Scientist: The target is a PqqD family protein from Thioclava: MNAMSQYRVRSECVACPYGDGVAILDLNSNAYFSLDSIGAIVWNLLGDEKSVEEIIDTISGAYSVPRDTVAEDVSVLLTDLHENGLVEAS

The starting nanobody, numbered sequentially rather than by an antibody scheme, is: EVQLLESGGGEVQPGGSLRLSCAASGFTFRYYAMSWYRQAPGKQREWVSTIDLDGNTDYAESVKGRFTISRDNAKNTLYLQMSSLRAEDTAVYYCAKGRLGYSGPDESDYDYWGQGTLVTVKP

Colleague: All structures and binding outcomes here are computed predictions, with no measurements behind them.

Scientist: Does Y102L/S103T/D109Y, in CDR3, improve recognition of the target?

Colleague: Yes, predicted recognition improves, making this the baseline. L102 still packs against target L77 but loses tyrosine's hydrogen bond to target D80, which the new Y109 now bonds to instead. T103 gives up a hydrogen bond to target S34, while binder R99 gains a salt bridge with target E72. No single replacement can take the credit.

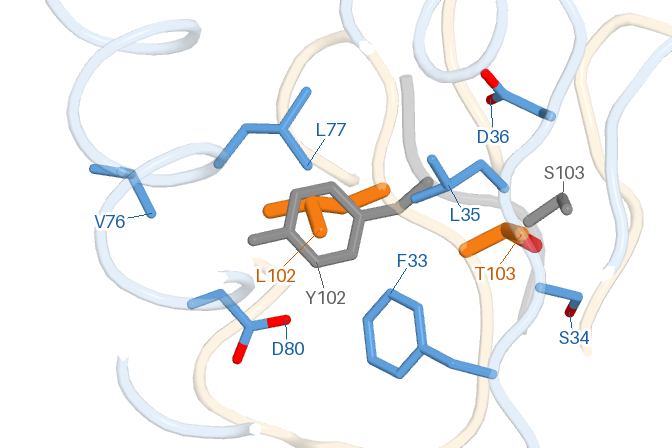
Y102L/S103T near target S34, L77 and D80, with old side chains gray, new ones orange and target residues blue. The close-ups each come from a single predicted structure, whose polar contacts are dashed; the text goes by what most predictions agree on, which may be fewer bonds.

Scientist: How does G101L compare with the baseline?

Colleague: It probably underperforms. This CDR3 glycine only grazes the target, whereas leucine presses against target I38, G39, V42, V74 and L77. Binder L100 loses target I38, and Y109 loses its hydrogen bond to target D80, suggesting that the bulk displaces the loop.

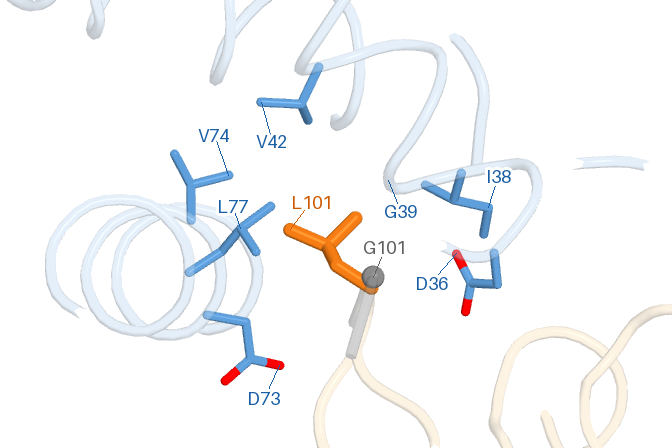
G101L among target I38, G39, V42, V74 and L77.

Scientist: Does Y31E/D54R/Y109I make the binder stickier?

Colleague: No, it is modelled as less sticky. E31 in CDR1 keeps contact with target Y63 and V65, and R54 in CDR2 removes a like-charge pairing with target D20. However, I109 lets go of target D80, and binder R99 loses salt bridges to target E72 and D73. Those losses may outweigh any charge relief.

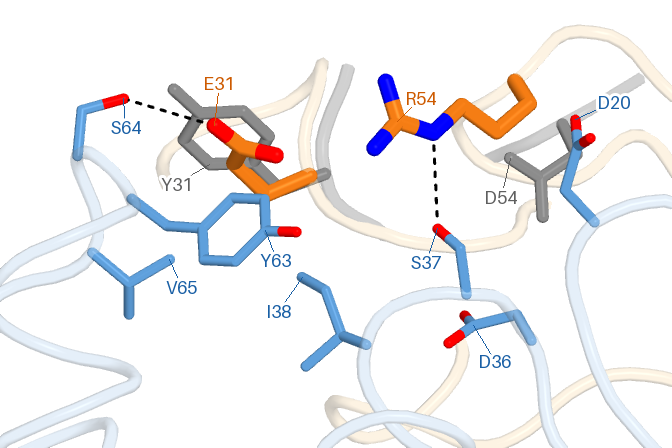
Y31E/D54R near target D20, S37, Y63, S64 and V65.

Scientist: I'm tempted to drop D52P. Would I miss a better binder?

Colleague: No, drop it; predicted binding declines. The CDR2 aspartate rests against target D36, while proline makes no lasting contact. Binder L100 also loses target V65 and V70, so proline's restricted backbone may alter how the nanobody sits.

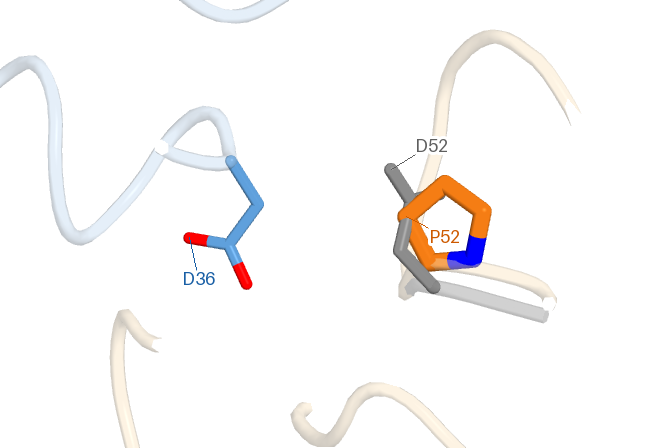
D52P beside target D36.

Scientist: In your view, does T28I make the binder stick better?

Colleague: Yes, it improves predicted binding and joins the baseline. The contacts don't explain why: this CDR1 position loses its hydrogen bond to the backbone of target S64, and isoleucine has no steady partner in this model.

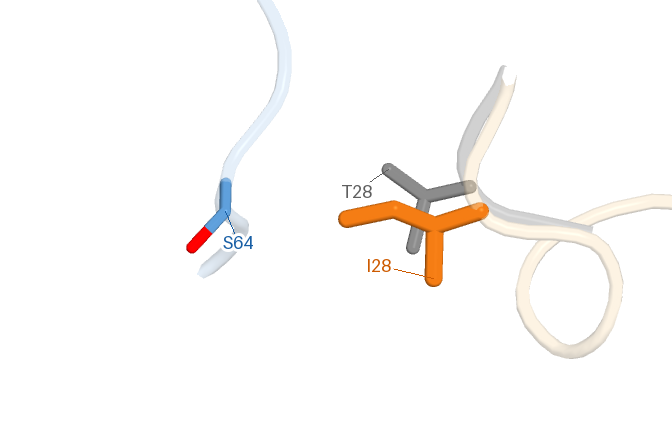
T28I beside target S64.

Scientist: Does L102F improve or worsen binding?

Colleague: It is predicted to worsen it. The ring keeps leucine's contact with target L77 and adds target L35 and D80. Touching more residues need not mean fitting better, and a rigid aromatic may suit this spot less well.

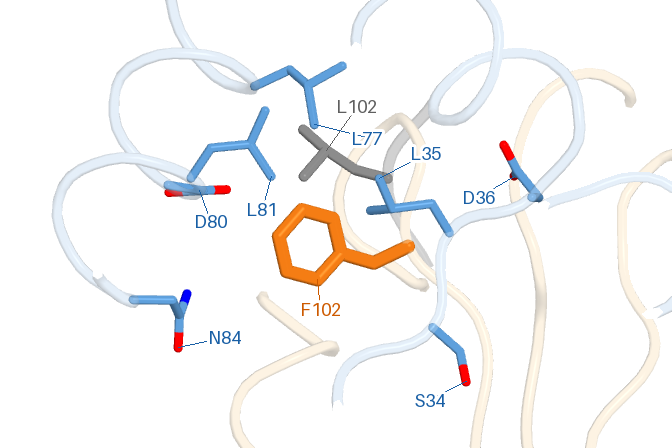
L102F near target L35, L77 and D80.

Scientist: Does L100I confer improved recognition?

Colleague: No, computed recognition worsens. Both CDR3 side chains meet target I38 and D73, and I100 adds a hydrogen bond from its backbone to the latter. Binder Y31 loses target V65, though. Branching closer to the backbone may shift the fit.

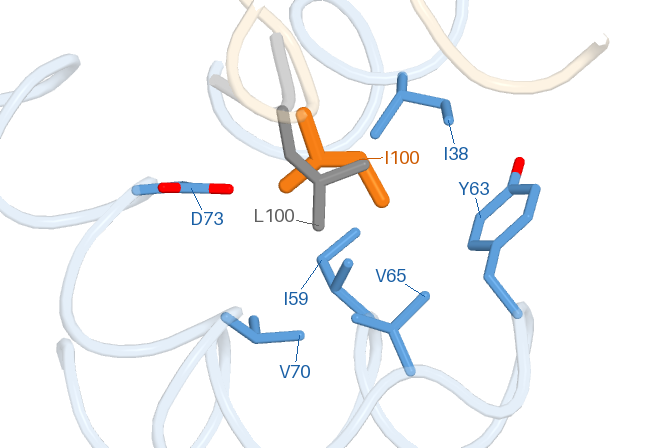
L100I near target I38, V65 and D73.

Scientist: Evaluate D52T/L53K/Y109D against the baseline.

Colleague: It is expected to underperform by a wide margin. T52 loses a faint contact with target D36. K53 keeps leucine's partners and hydrogen-bonds to target S37, but brings a charge beside hydrophobic target I38. Binder position 109, without a steady partner in this baseline, now puts an acid near target D80. Either charge could be costly.

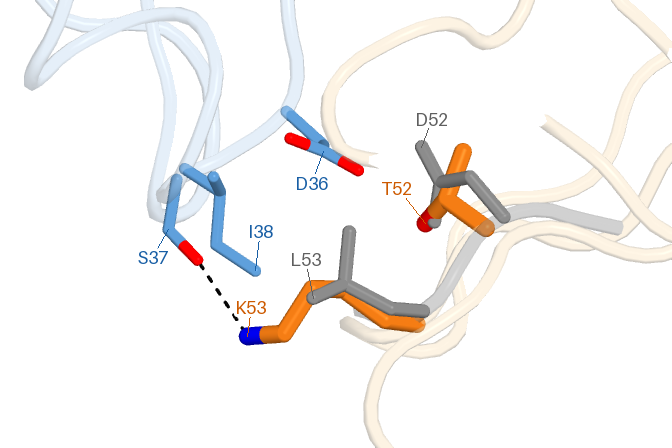
D52T/L53K beside target D36, S37 and I38.

Scientist: Is the binder stickier with L53I/T103V/Y109F?

Colleague: No, less sticky in the prediction. I53 still lies against target D36 and I38, V103 retains target D36, and F109 gains target D80. Altered branching or the lost hydroxyls might matter, but the contacts offer no clear cause.

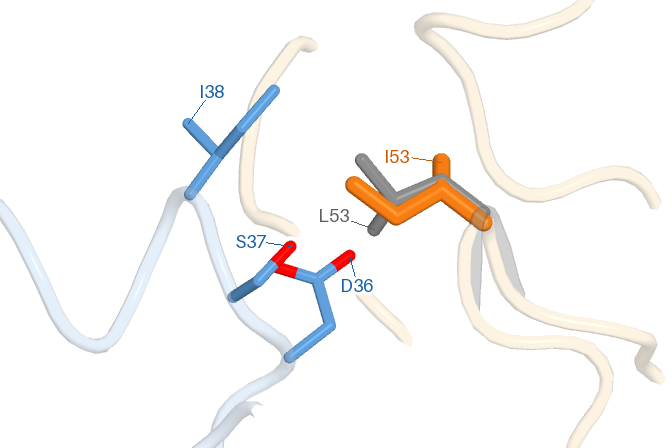
L53I beside target D36, S37 and I38.

Scientist: Would skipping G101Y mean missing a better binder?

Colleague: No, predicted binding falls sharply. Where glycine only brushes the surface, tyrosine pushes against target helix residues including I38, V42, V74 and L77. Even with a backbone hydrogen bond to target D36, there seems to be too little room, as with leucine.

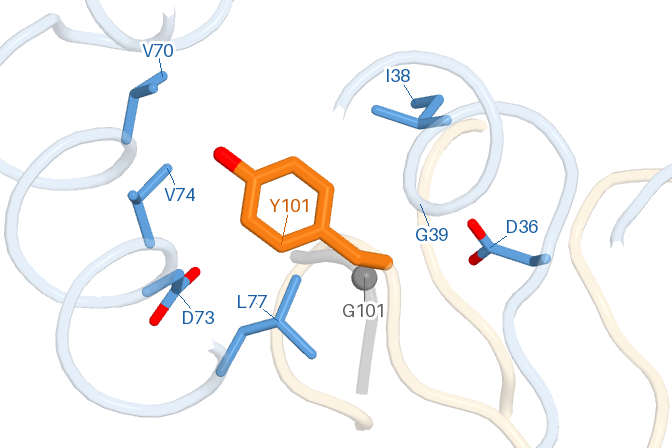
G101Y among target D36, I38, V74 and L77.

Scientist: Does Y31L help the binder stick?

Colleague: Yes, modelled binding improves, and the replacement is carried forward. Leucine keeps target Y63 and trades target V65 for I38. Around it, binder I28 reaches target T69, while binder R30 and L53 both engage target Y63. The smaller hydrophobic side chain may let CDR1 and CDR2 settle closer.

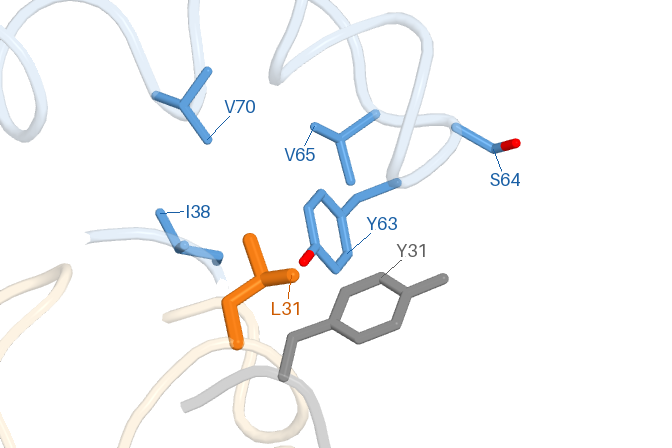
Y31L near target I38, Y63 and V65.

Scientist: Can you tell me whether Y109L improves or worsens binding?

Colleague: Neither; it looks neutral in the prediction, so tyrosine stays. In this baseline, Y109 lies against target F33 and S34 and hydrogen-bonds to the latter's backbone. Leucine gives up those contacts, which suggests they are dispensable.

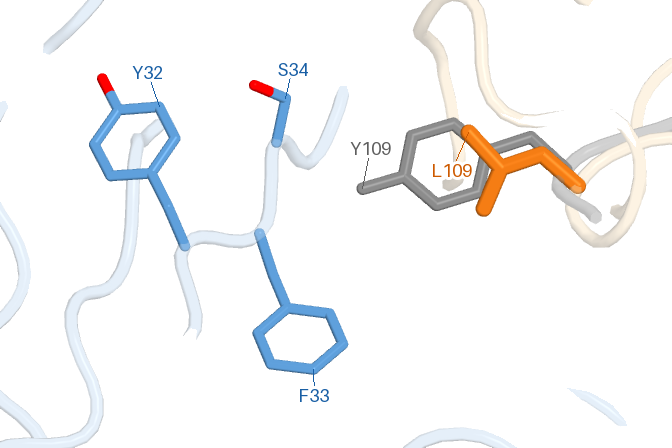
Y109L beside target Y32, F33 and S34.

Scientist: Does D58N/R99H/L100G improve recognition?

Colleague: No, predicted recognition is far worse, and the variant cannot be placed reliably. Beforehand, binder D58 has no steady contact, R99 skims target V76 and D80, and L100 nestles against target I38, D73 and V74. Losing that leucine is a plausible cause, though this round doesn't isolate it.

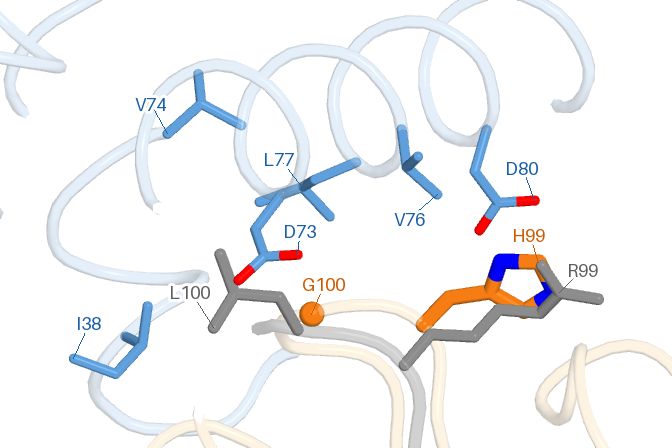
R99H/L100G with target I38, D73, V74 and V76.

Scientist: How does G101N fare against the baseline?

Colleague: It probably underperforms badly, and no trustworthy bound arrangement emerges. The baseline glycine makes a backbone-to-backbone hydrogen bond with target D36. Since leucine, tyrosine and polar asparagine all do worse, that close approach likely needs glycine's size or flexibility.

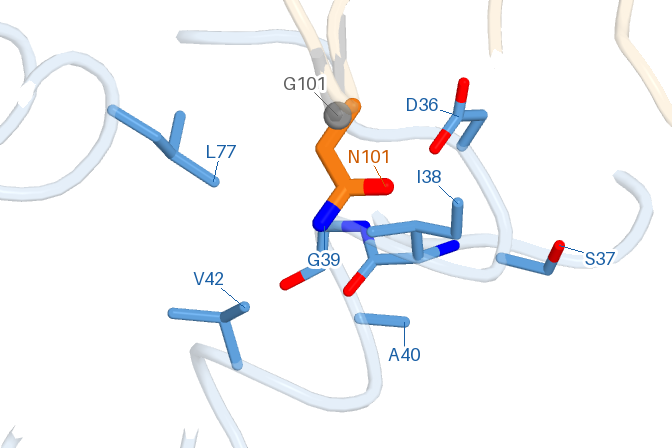
G101N laid onto the earlier design's pose, near target D36, I38 and G39.

Scientist: Does R30S make the binder stickier?

Colleague: No, it is predicted to be about equally sticky, and the baseline stands. Serine loses the CDR1 arginine's hydrogen bond to the backbone of target Y63, so that bond apparently adds little.

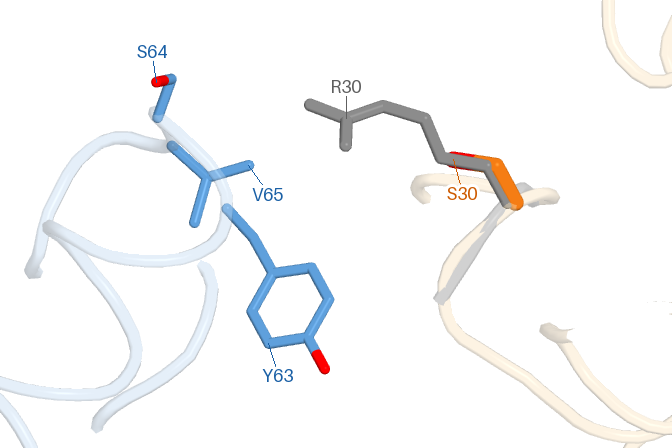
R30S near target Y63, S64 and V65.

Scientist: If I drop Y32K/L102V/T103L, do I lose a better binder?

Colleague: No, computed binding is about the same. Binder K32 turns a hydrogen bond with target D73 into a salt bridge. V102 keeps target F33 but loses L77, while L103 preserves the backbone pairing with target S34 but loses another hydrogen bond to it. Gains and losses may cancel.

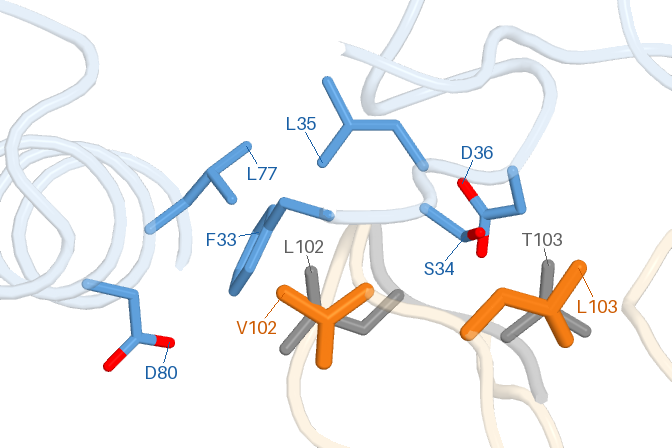
L102V/T103L near target F33, S34, D36 and L77.

Scientist: Which design comes out best overall?

Colleague: The one carrying T28I/Y31L/Y102L/S103T/D109Y, which has a confidently modelled interface and is predicted to bind far better than the start: EVQLLESGGGEVQPGGSLRLSCAASGFIFRLYAMSWYRQAPGKQREWVSTIDLDGNTDYAESVKGRFTISRDNAKNTLYLQMSSLRAEDTAVYYCAKGRLGLTGPDESYYDYWGQGTLVTVKP

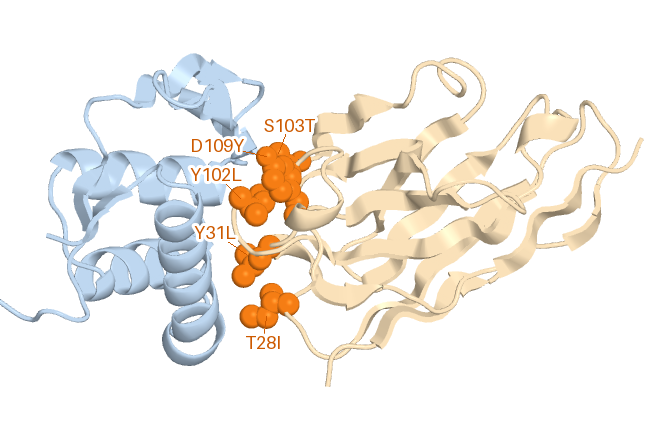
The whole final complex, target pale blue and binder pale orange, with side chains that differ from the start as orange spheres.

Scientist: What does this target want from a binder?

Colleague: The predictions favor a CDR3 lying close against the target's helices and strand. That means leucine at 100 against target I38, D73 and V74, glycine at 101 bonded to the backbone of target D36, and leucine rather than phenylalanine at 102, beside target F33 and L77. Position 103 pairs with target S34 through its backbone, which may leave its side chain some freedom.

They also favor leucines at 31 and 53 around target I38 and Y63, isoleucine at 28, and aspartate kept at 52, although 53 is only varied alongside other replacements. Binder Y32, D54 and N56 supply hydrogen bonds to target D73, S37 and D20, respectively. Serine at 30 and leucine at 109 appear tolerated.

Above all, the predictions argue against a side chain at 101. They also disfavor proline at 52, reshaping or removing L100, and possibly lysine beside target I38 or an acid near target D80. On this surface, they reward a close fit more than added bulk.